# Designing a nanobody against a Bacillota nucleotidyl transferase domain protein

The target, a polymerase nucleotidyl transferase domain-containing protein from Bacillota: MAPSIDQIVKGISIVAQEYPIKKAELFGSLARGQGRPDSDVDLLVEFTTPRVSLLTLNGVKYRLEELLGTEVDVVHGPLPKSSILEIDKRISVYGA

The starting nanobody, numbered sequentially along its chain: QVQLVESGGGLVQAGDSLRLSCAASGLTSSDYIMGWFRQAPGREREFVASIVWSTGLTYGTDSVKGRFAISRDNAKNTMYLQMNSLKPEDTAVYYCAADYIENLSEDYDYWGQGTQVTVSS

Predicted structure:
Amino acid sequence: MAPSIDQIVKGISIVAQEYPIKKAELFGSLARGQGRPDSDVDLLVEFTTPRVSLLTLNGVKYRLEELLGTEVDVVHGPLPKSSILEIDKRISVYGA
Amino acid sequence: QVQLVESGGGLVQAGDSLRLSCAASGLTSSDYIMGWFRQAPGREREFVASIVWSTGLTYGTDSVKGRFAISRDNAKNTMYLQMNSLKPEDTAVYYCAADYIENLSEDYDYWGQGTQVTVSS
Repeated sequence: MAPSIDQIVKGISIVAQEYPIKKAELFGSLARGQGRPDSDVDLLVEFTTPRVSLLTLNGVKYRLEELLGTEVDVVHGPLPKSSILEIDKRISVYGA
Repeated sequence: QVQLVESGGGLVQAGDSLRLSCAASGLTSSDYIMGWFRQAPGREREFVASIVWSTGLTYGTDSVKGRFAISRDNAKNTMYLQMNSLKPEDTAVYYCAADYIENLSEDYDYWGQGTQVTVSS
């Protein structure tokens, strides 16, 4: 089952106690209300430092997957201004 | 024991505003989320809006976006739902709910008794 927005908010709130997450936004099919039972959770995550290790990124991903019981994709934000990524809807799930 | 007490419901005309309140007591941690749900007769209960208590982060469903605003008063341990531009479709029993952040189940653990909101045309 795909997690609810509230479950995602709870999961990221726990992980943010363990990793230096500054803010996170949900995007993709779940943010558009088009999630399927096997949909991934797509997150755009900014950290309190501008550079983070792959160990940190993978740690956040796997910890969230453990907590939420579904696949989580973590994109390191903010998106560059040169990005052509078409994120049409974002839902804030952590931070300011 | 956790108690959630809603107030502020009533009968209003389409286009009117109401403010719902939910006073909370007995929560033993500041790490909780509170939410508003509503249930119209013969329909499933649906999510309206939520607020993370420690951070003030809010989320509201698309059907009420721009019309309803959730907020909190830490000093009174009270959550609010400001409902503007009410429509007959908003008629429902509105429930306050709370859940600890660490509880990752789909359902909230604590519920109020509900307050009726009726919007006539």

All structures and binding outcomes here are predictions from modelled interfaces, not measurements.

## CDR3 and the neighbouring loops

The first mutant put glutamine in place of the binder's Ile101 and aspartate in place of Asn103, and predicted binding fell far below the starting design's. In CDR3, Ile101 had rested against Lys10 and Ile14 on a target helix, while the backbone of Asn103 hydrogen-bonded to Lys10. The mutant could not be placed reliably, and neither swap could be blamed alone.

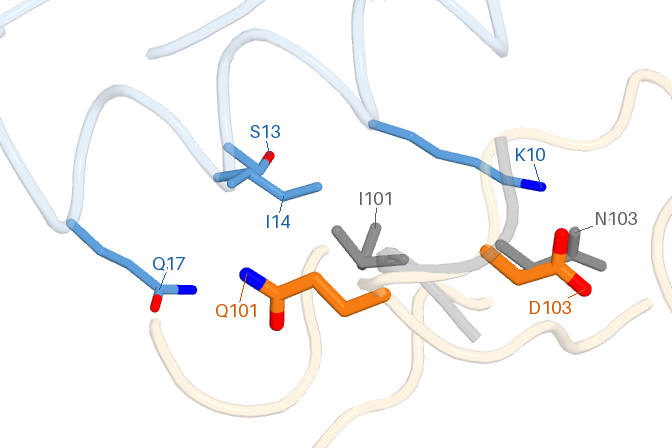
Glutamine at 101 and aspartate at 103 near target Lys10, Ser13, Ile14 and Gln17, with old side chains gray, new ones orange and target residues blue. Here and below, any dashes link polar atoms that lie close in one sampled model; the text follows the consensus of the predictions, so the two can differ.

Against the best design so far, the mutant with tyrosine in place of Leu104 was probably a much weaker binder. The leucine had touched the target's Lys10, Ile14 and Leu67, with a backbone hydrogen bond to Gln7. No dependable complex emerged, perhaps because a rigid ring fitted poorly where these two helices met.

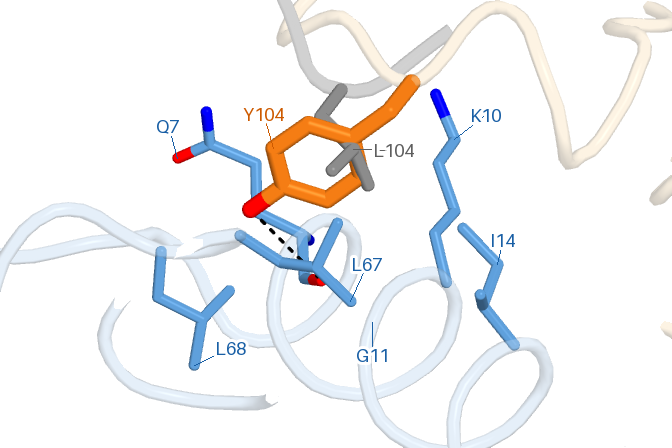
Tyrosine at 104 near target Gln7, Lys10, Ile14 and Leu67.

Tyrosine in place of Ile33, with methionine in place of Leu57, shifted predicted binding sharply for the worse. Ile33 in CDR1 had leaned on the target's Asp6, and Leu57 in CDR2 on Ser92 and Val93 of a target strand. The mutant's position was too uncertain to show which swap mattered.

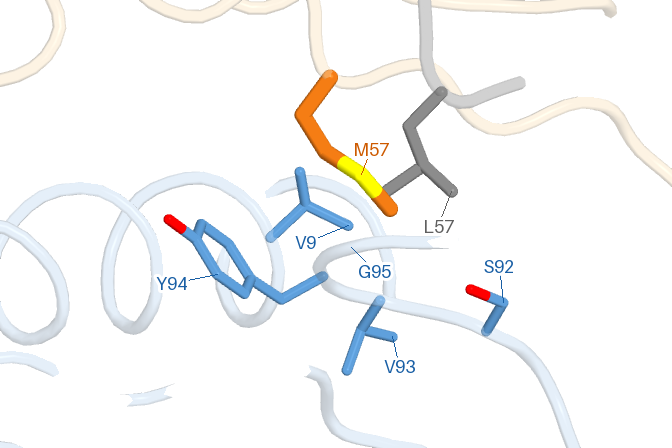
Methionine at 57 near target Val9 and Ser92 to Gly95.

Glutamines in place of both Ile101 and Asn103 brought a large regression in predicted binding, again without a trustworthy complex. Gln101 was shared with the first mutant, suggesting, without proving, that a polar amide was a poor substitute for hydrocarbon against the target's Ile14.

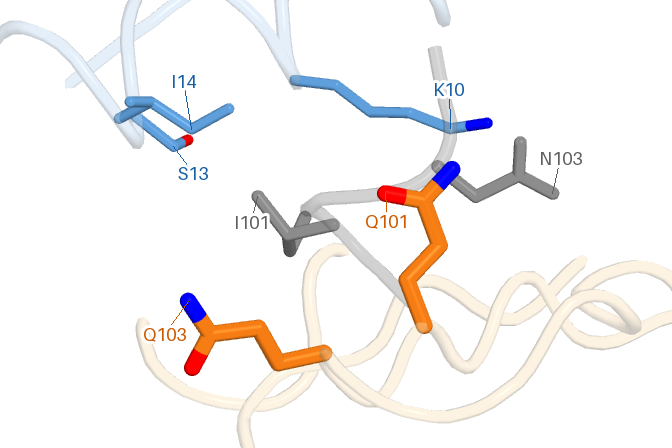
Glutamines at 101 and 103, laid onto the earlier design's pose, near target Lys10, Ser13 and Ile14.

## Positions 57, 101 and 104 against the strand and helices

The mutant with phenylalanine in place of Leu57 and leucine in place of Ile101 was probably a stronger binder than the best design so far. Phe57 kept the target's Ser92 and Val93 and also reached Val9, Tyr94 and Gly95, its ring apparently bridging strand and helix. Leu101 added the target's Ser13 to Lys10 and Ile14. Elsewhere, the binder's Asp31 gained a hydrogen bond to Gln17, while its Ile33 left Asp6 and its Leu104 left Ile14. Both swaps were carried forward, their separate contributions unresolved.

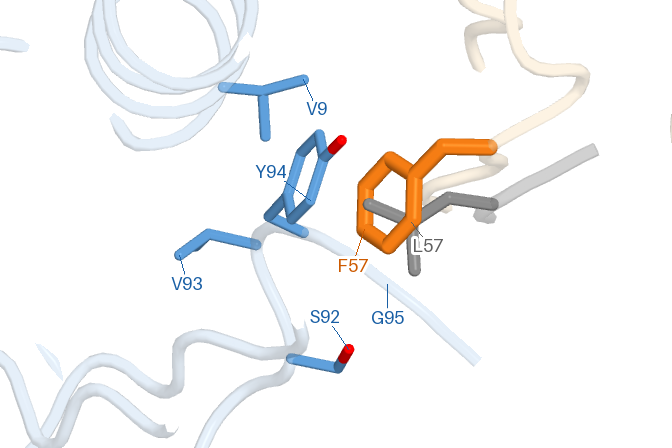
Phenylalanine at 57 near target Val9 and Ser92 to Gly95.

Methionine in place of Leu104 shifted predicted binding favorably and was kept. Like leucine, it lay against the target's Lys10 and Leu67 and bonded to Gln7 through its backbone. The contacts therefore did not explain the gain, though a flexible, unbranched chain may have settled more comfortably there.

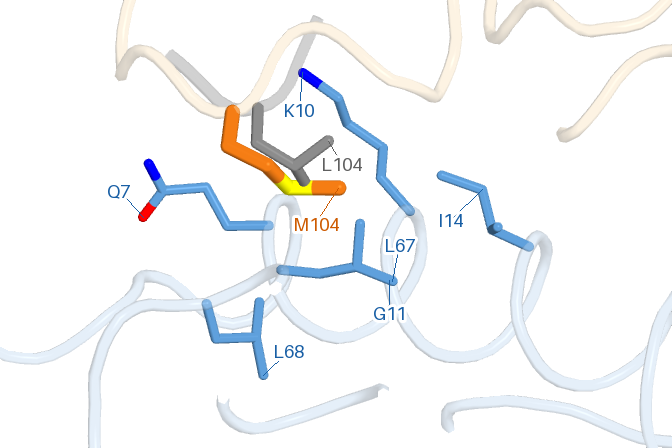
Methionine at 104 near target Gln7, Lys10, Ile14 and Leu67.

Leucine in place of Phe57, with glutamine in place of Tyr100, was a large predicted step back. Leu57 held the target's Ser92 and Val93 but lost Val9 and Tyr94, while the binder's position 100 only grazed Lys10 either way. Among other rearrangements, the binder's Asp31 lost Gln17, and Met104 touched the target's Ile14 as Leu101 left it. The missing ring was the likelier cause, though not isolated here.

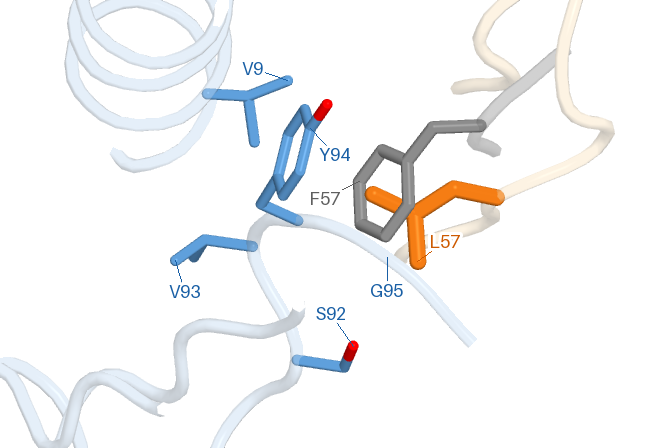
Leucine at 57 near target Val9 and Ser92 to Gly95.

Compared with the best design so far, the mutant with leucine in place of Phe57 and serine in place of Leu101 was probably far weaker. It could not be positioned with confidence. Both swaps removed nonpolar surface, one from the target's strand and one from its helix around Ile14.

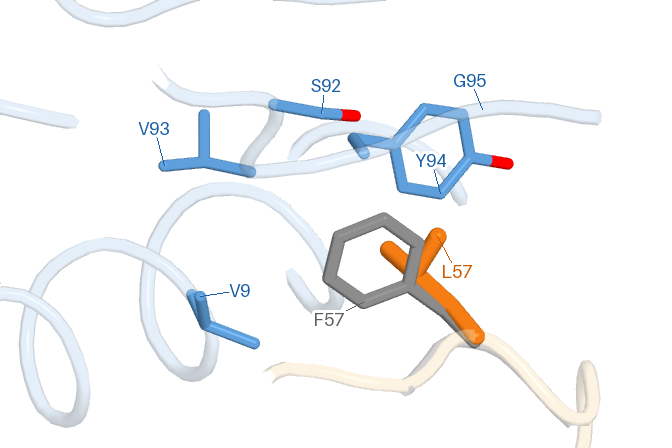
Leucine at 57, laid onto the earlier design's pose, near target Val9 and Ser92 to Gly95.

Asparagine in place of Ser50, with phenylalanine in place of Leu101, moved predicted binding steeply downward. Ser50 in CDR2 had hydrogen-bonded to the target's Asp6, and Leu101 had covered Lys10, Ser13 and Ile14. Either larger side chain might have crowded the helix, but there was no reliable complex to check.

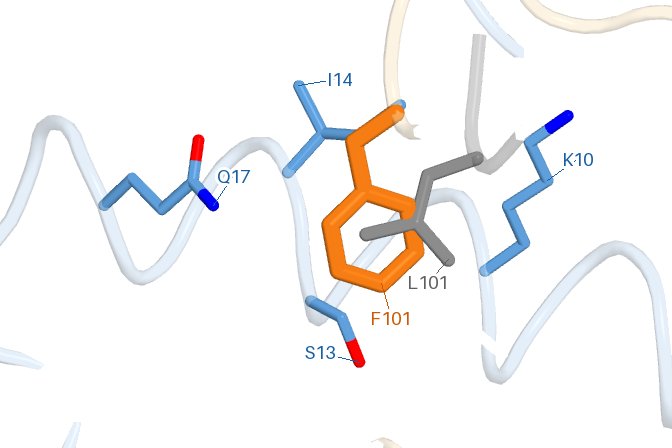
Phenylalanine at 101 near target Lys10, Ser13, Ile14 and Gln17.

## The CDR3 edge and the central contacts

Threonine in place of Ser105 brought essentially no change in predicted binding and was not kept. Both residues merely brushed the target's Gln7 and Lys10, so the extra methyl group probably had little to press against.

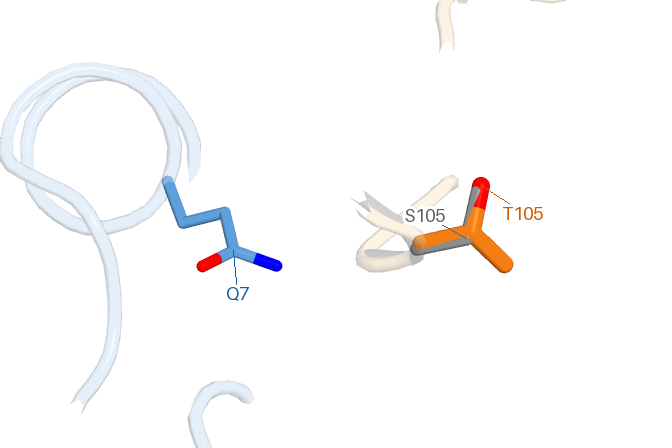
Threonine at 105 near target Gln7.

The mutant with only leucine in place of Phe57 was probably much weaker than the best design so far. Leucine reached the target's Ser92, Val93 and Tyr94 but missed Val9. The binder's Asp31 lost Gln17, while its framework Phe47 picked up Asp6. This single swap showed the ring's value, plausibly as a bridge from strand to helix.

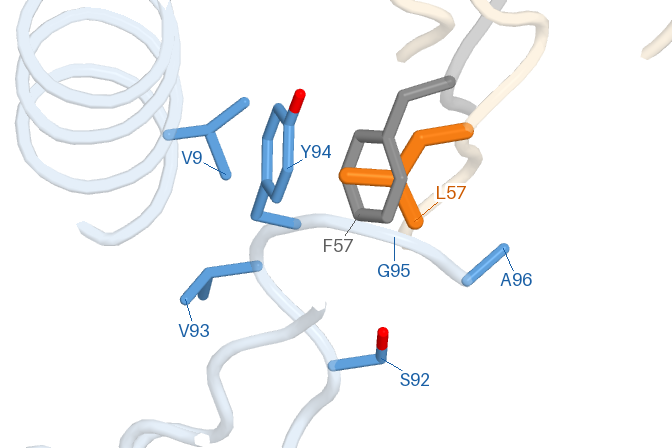
Leucine at 57 near target Val9 and Ser92 to Ala96.

Aspartate in place of Leu101, with phenylalanine in place of Tyr108, shifted predicted binding heavily for the worse, leaving no credible complex. One swap put a charge where leucine had met the target's nonpolar Ile14. The other removed the hydroxyl from a CDR3 tyrosine that had hydrogen-bonded to the target's Asp6. Either could have been costly.

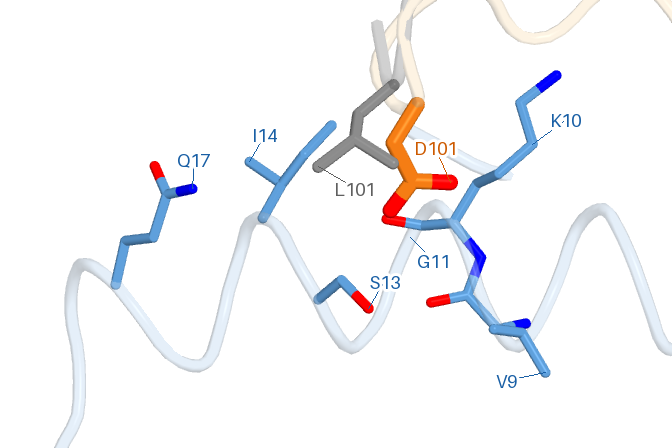
Aspartate at 101, laid onto the earlier design's pose, near target Lys10, Ser13, Ile14 and Gln17.

Tryptophan in place of Ser105 was a predicted regression from the best design so far. Like serine, it only skimmed the target's Gln7 and Lys10, so the contacts left the loss unexplained.

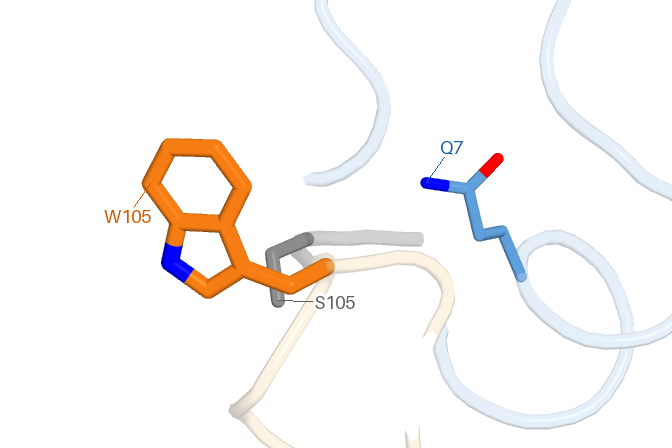
Tryptophan at 105 near target Gln7.

Against the best design so far, the mutant with isoleucine in place of Leu101 was probably the weaker binder. It kept the target's Lys10 and Ile14 but lost Ser13. The binder's Asp31 also lost Gln17, while Met104 gained Gly11. Since these side chains are isomers, shape seemed to matter, with leucine's more distant branch better suited to the helix.

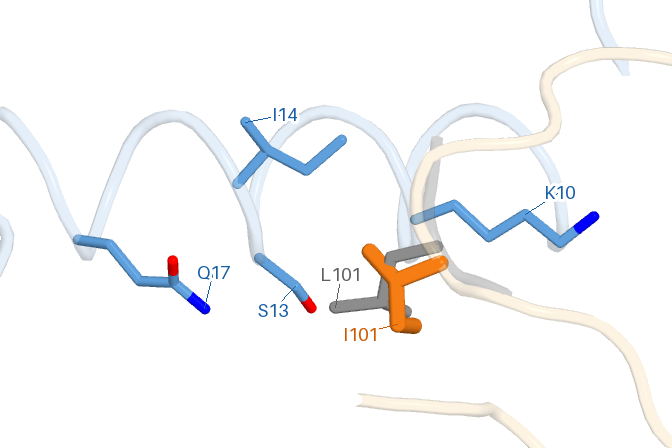
Isoleucine at 101 near target Lys10, Ser13, Ile14 and Gln17.

Arginine in place of Ser105 left predicted binding about where it was, and serine stayed. Arginine also made only glancing contact with the target's Gln7 and Lys10. Its tolerance suggested that size alone had not been tryptophan's problem.

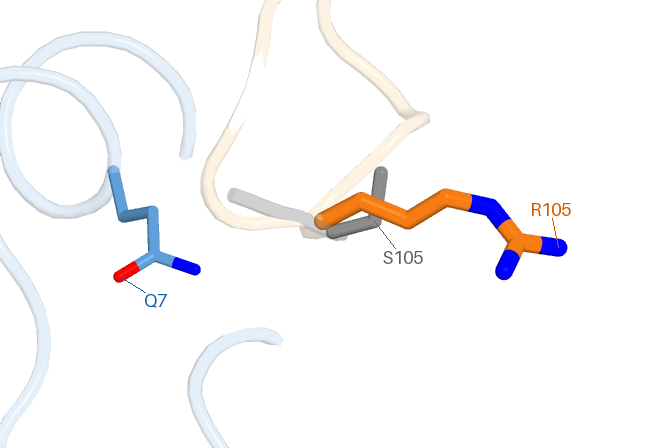
Arginine at 105 near target Gln7.

## Position 103 beside the helices

Phenylalanine in place of Asn103 was a predicted improvement and became the best design so far. The backbone hydrogen bond to the target's Lys10 remained, and the ring gained no clear contact of its own. Elsewhere, the binder's Phe47, Thr55 and Tyr59 newly met the target's Asp6, Ala96 and Val9, respectively. The hydrogen bonds from binder Asp31 to Gln17 and from Met104 to Gln7 disappeared, as did Tyr108's packing against Asp6. The benefit may have come from a reseating of the whole nanobody.

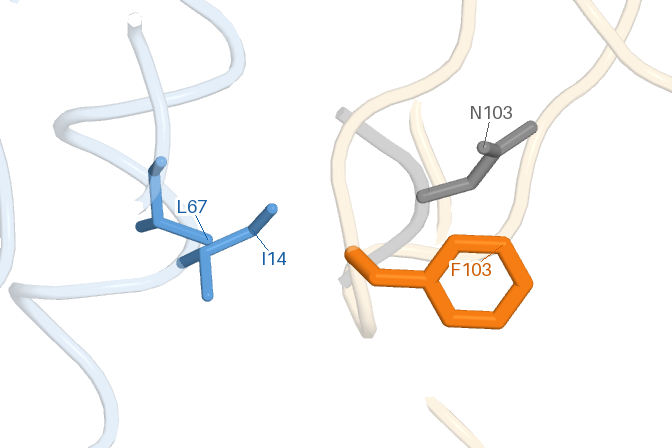
Phenylalanine at 103 near target Ile14 and Leu67, with the old binder laid onto the new pose.

The mutant with methionine in place of Phe103 was probably about as good a binder as the best design so far, and phenylalanine stayed. The backbone bond to the target's Lys10 persisted, and an aromatic ring appeared unnecessary here.

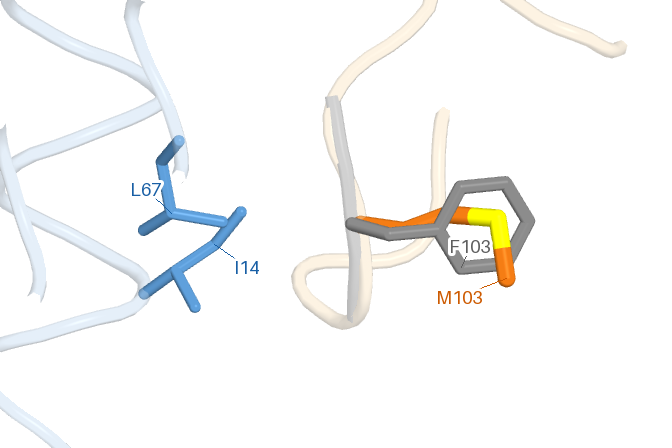
Methionine at 103 near target Ile14 and Leu67.

## The interface as a whole

The best design overall carried Phe57, Leu101, Phe103 and Met104. Its interface was modelled with confidence, and it was predicted to bind far better than the start.

Its sequence: QVQLVESGGGLVQAGDSLRLSCAASGLTSSDYIMGWFRQAPGREREFVASIVWSTGFTYGTDSVKGRFAISRDNAKNTMYLQMNSLKPEDTAVYYCAADYLEFMSEDYDYWGQGTQVTVSS

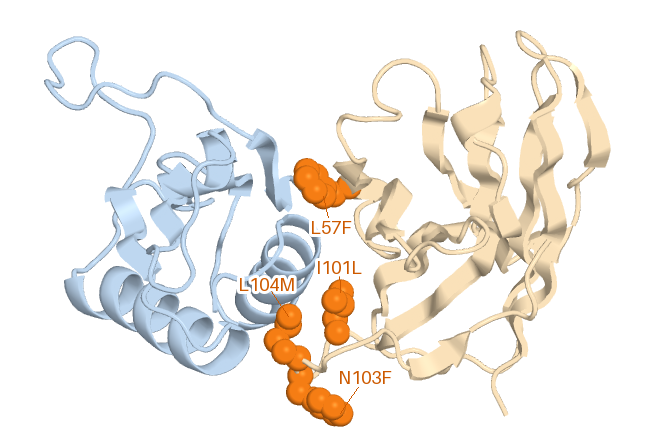
The final complex, with the target pale blue, the binder pale orange and side chains that differ from the start as orange spheres.

The predictions favored nonpolar side chains of the right shape along the target's first helix and nearby strand. At binder position 57 they preferred phenylalanine, spanning target Val9 and Ser92 to Gly95. At 101 they preferred leucine, which finally lay against Ser13 and Ile14 with a backbone bond to Gln17. At 104 they chose flexible methionine, against Gln7, Lys10 and Leu67. Position 103 bonded to Lys10 through its backbone and did equally well with phenylalanine or methionine.

The binder's Asp99 supplied a salt bridge to the target's Lys10. Its Phe47 and Tyr59 together covered Ile5, Asp6 and Val9, and its Thr55 touched Ala96. None of these four was varied.

The predictions argued against leucine at 57, isoleucine at 101, tyrosine at 104 and tryptophan at 105, a peripheral position where threonine and arginine offered nothing. Polar, charged or aromatic residues at 101 also looked risky, although each was tried only alongside another swap.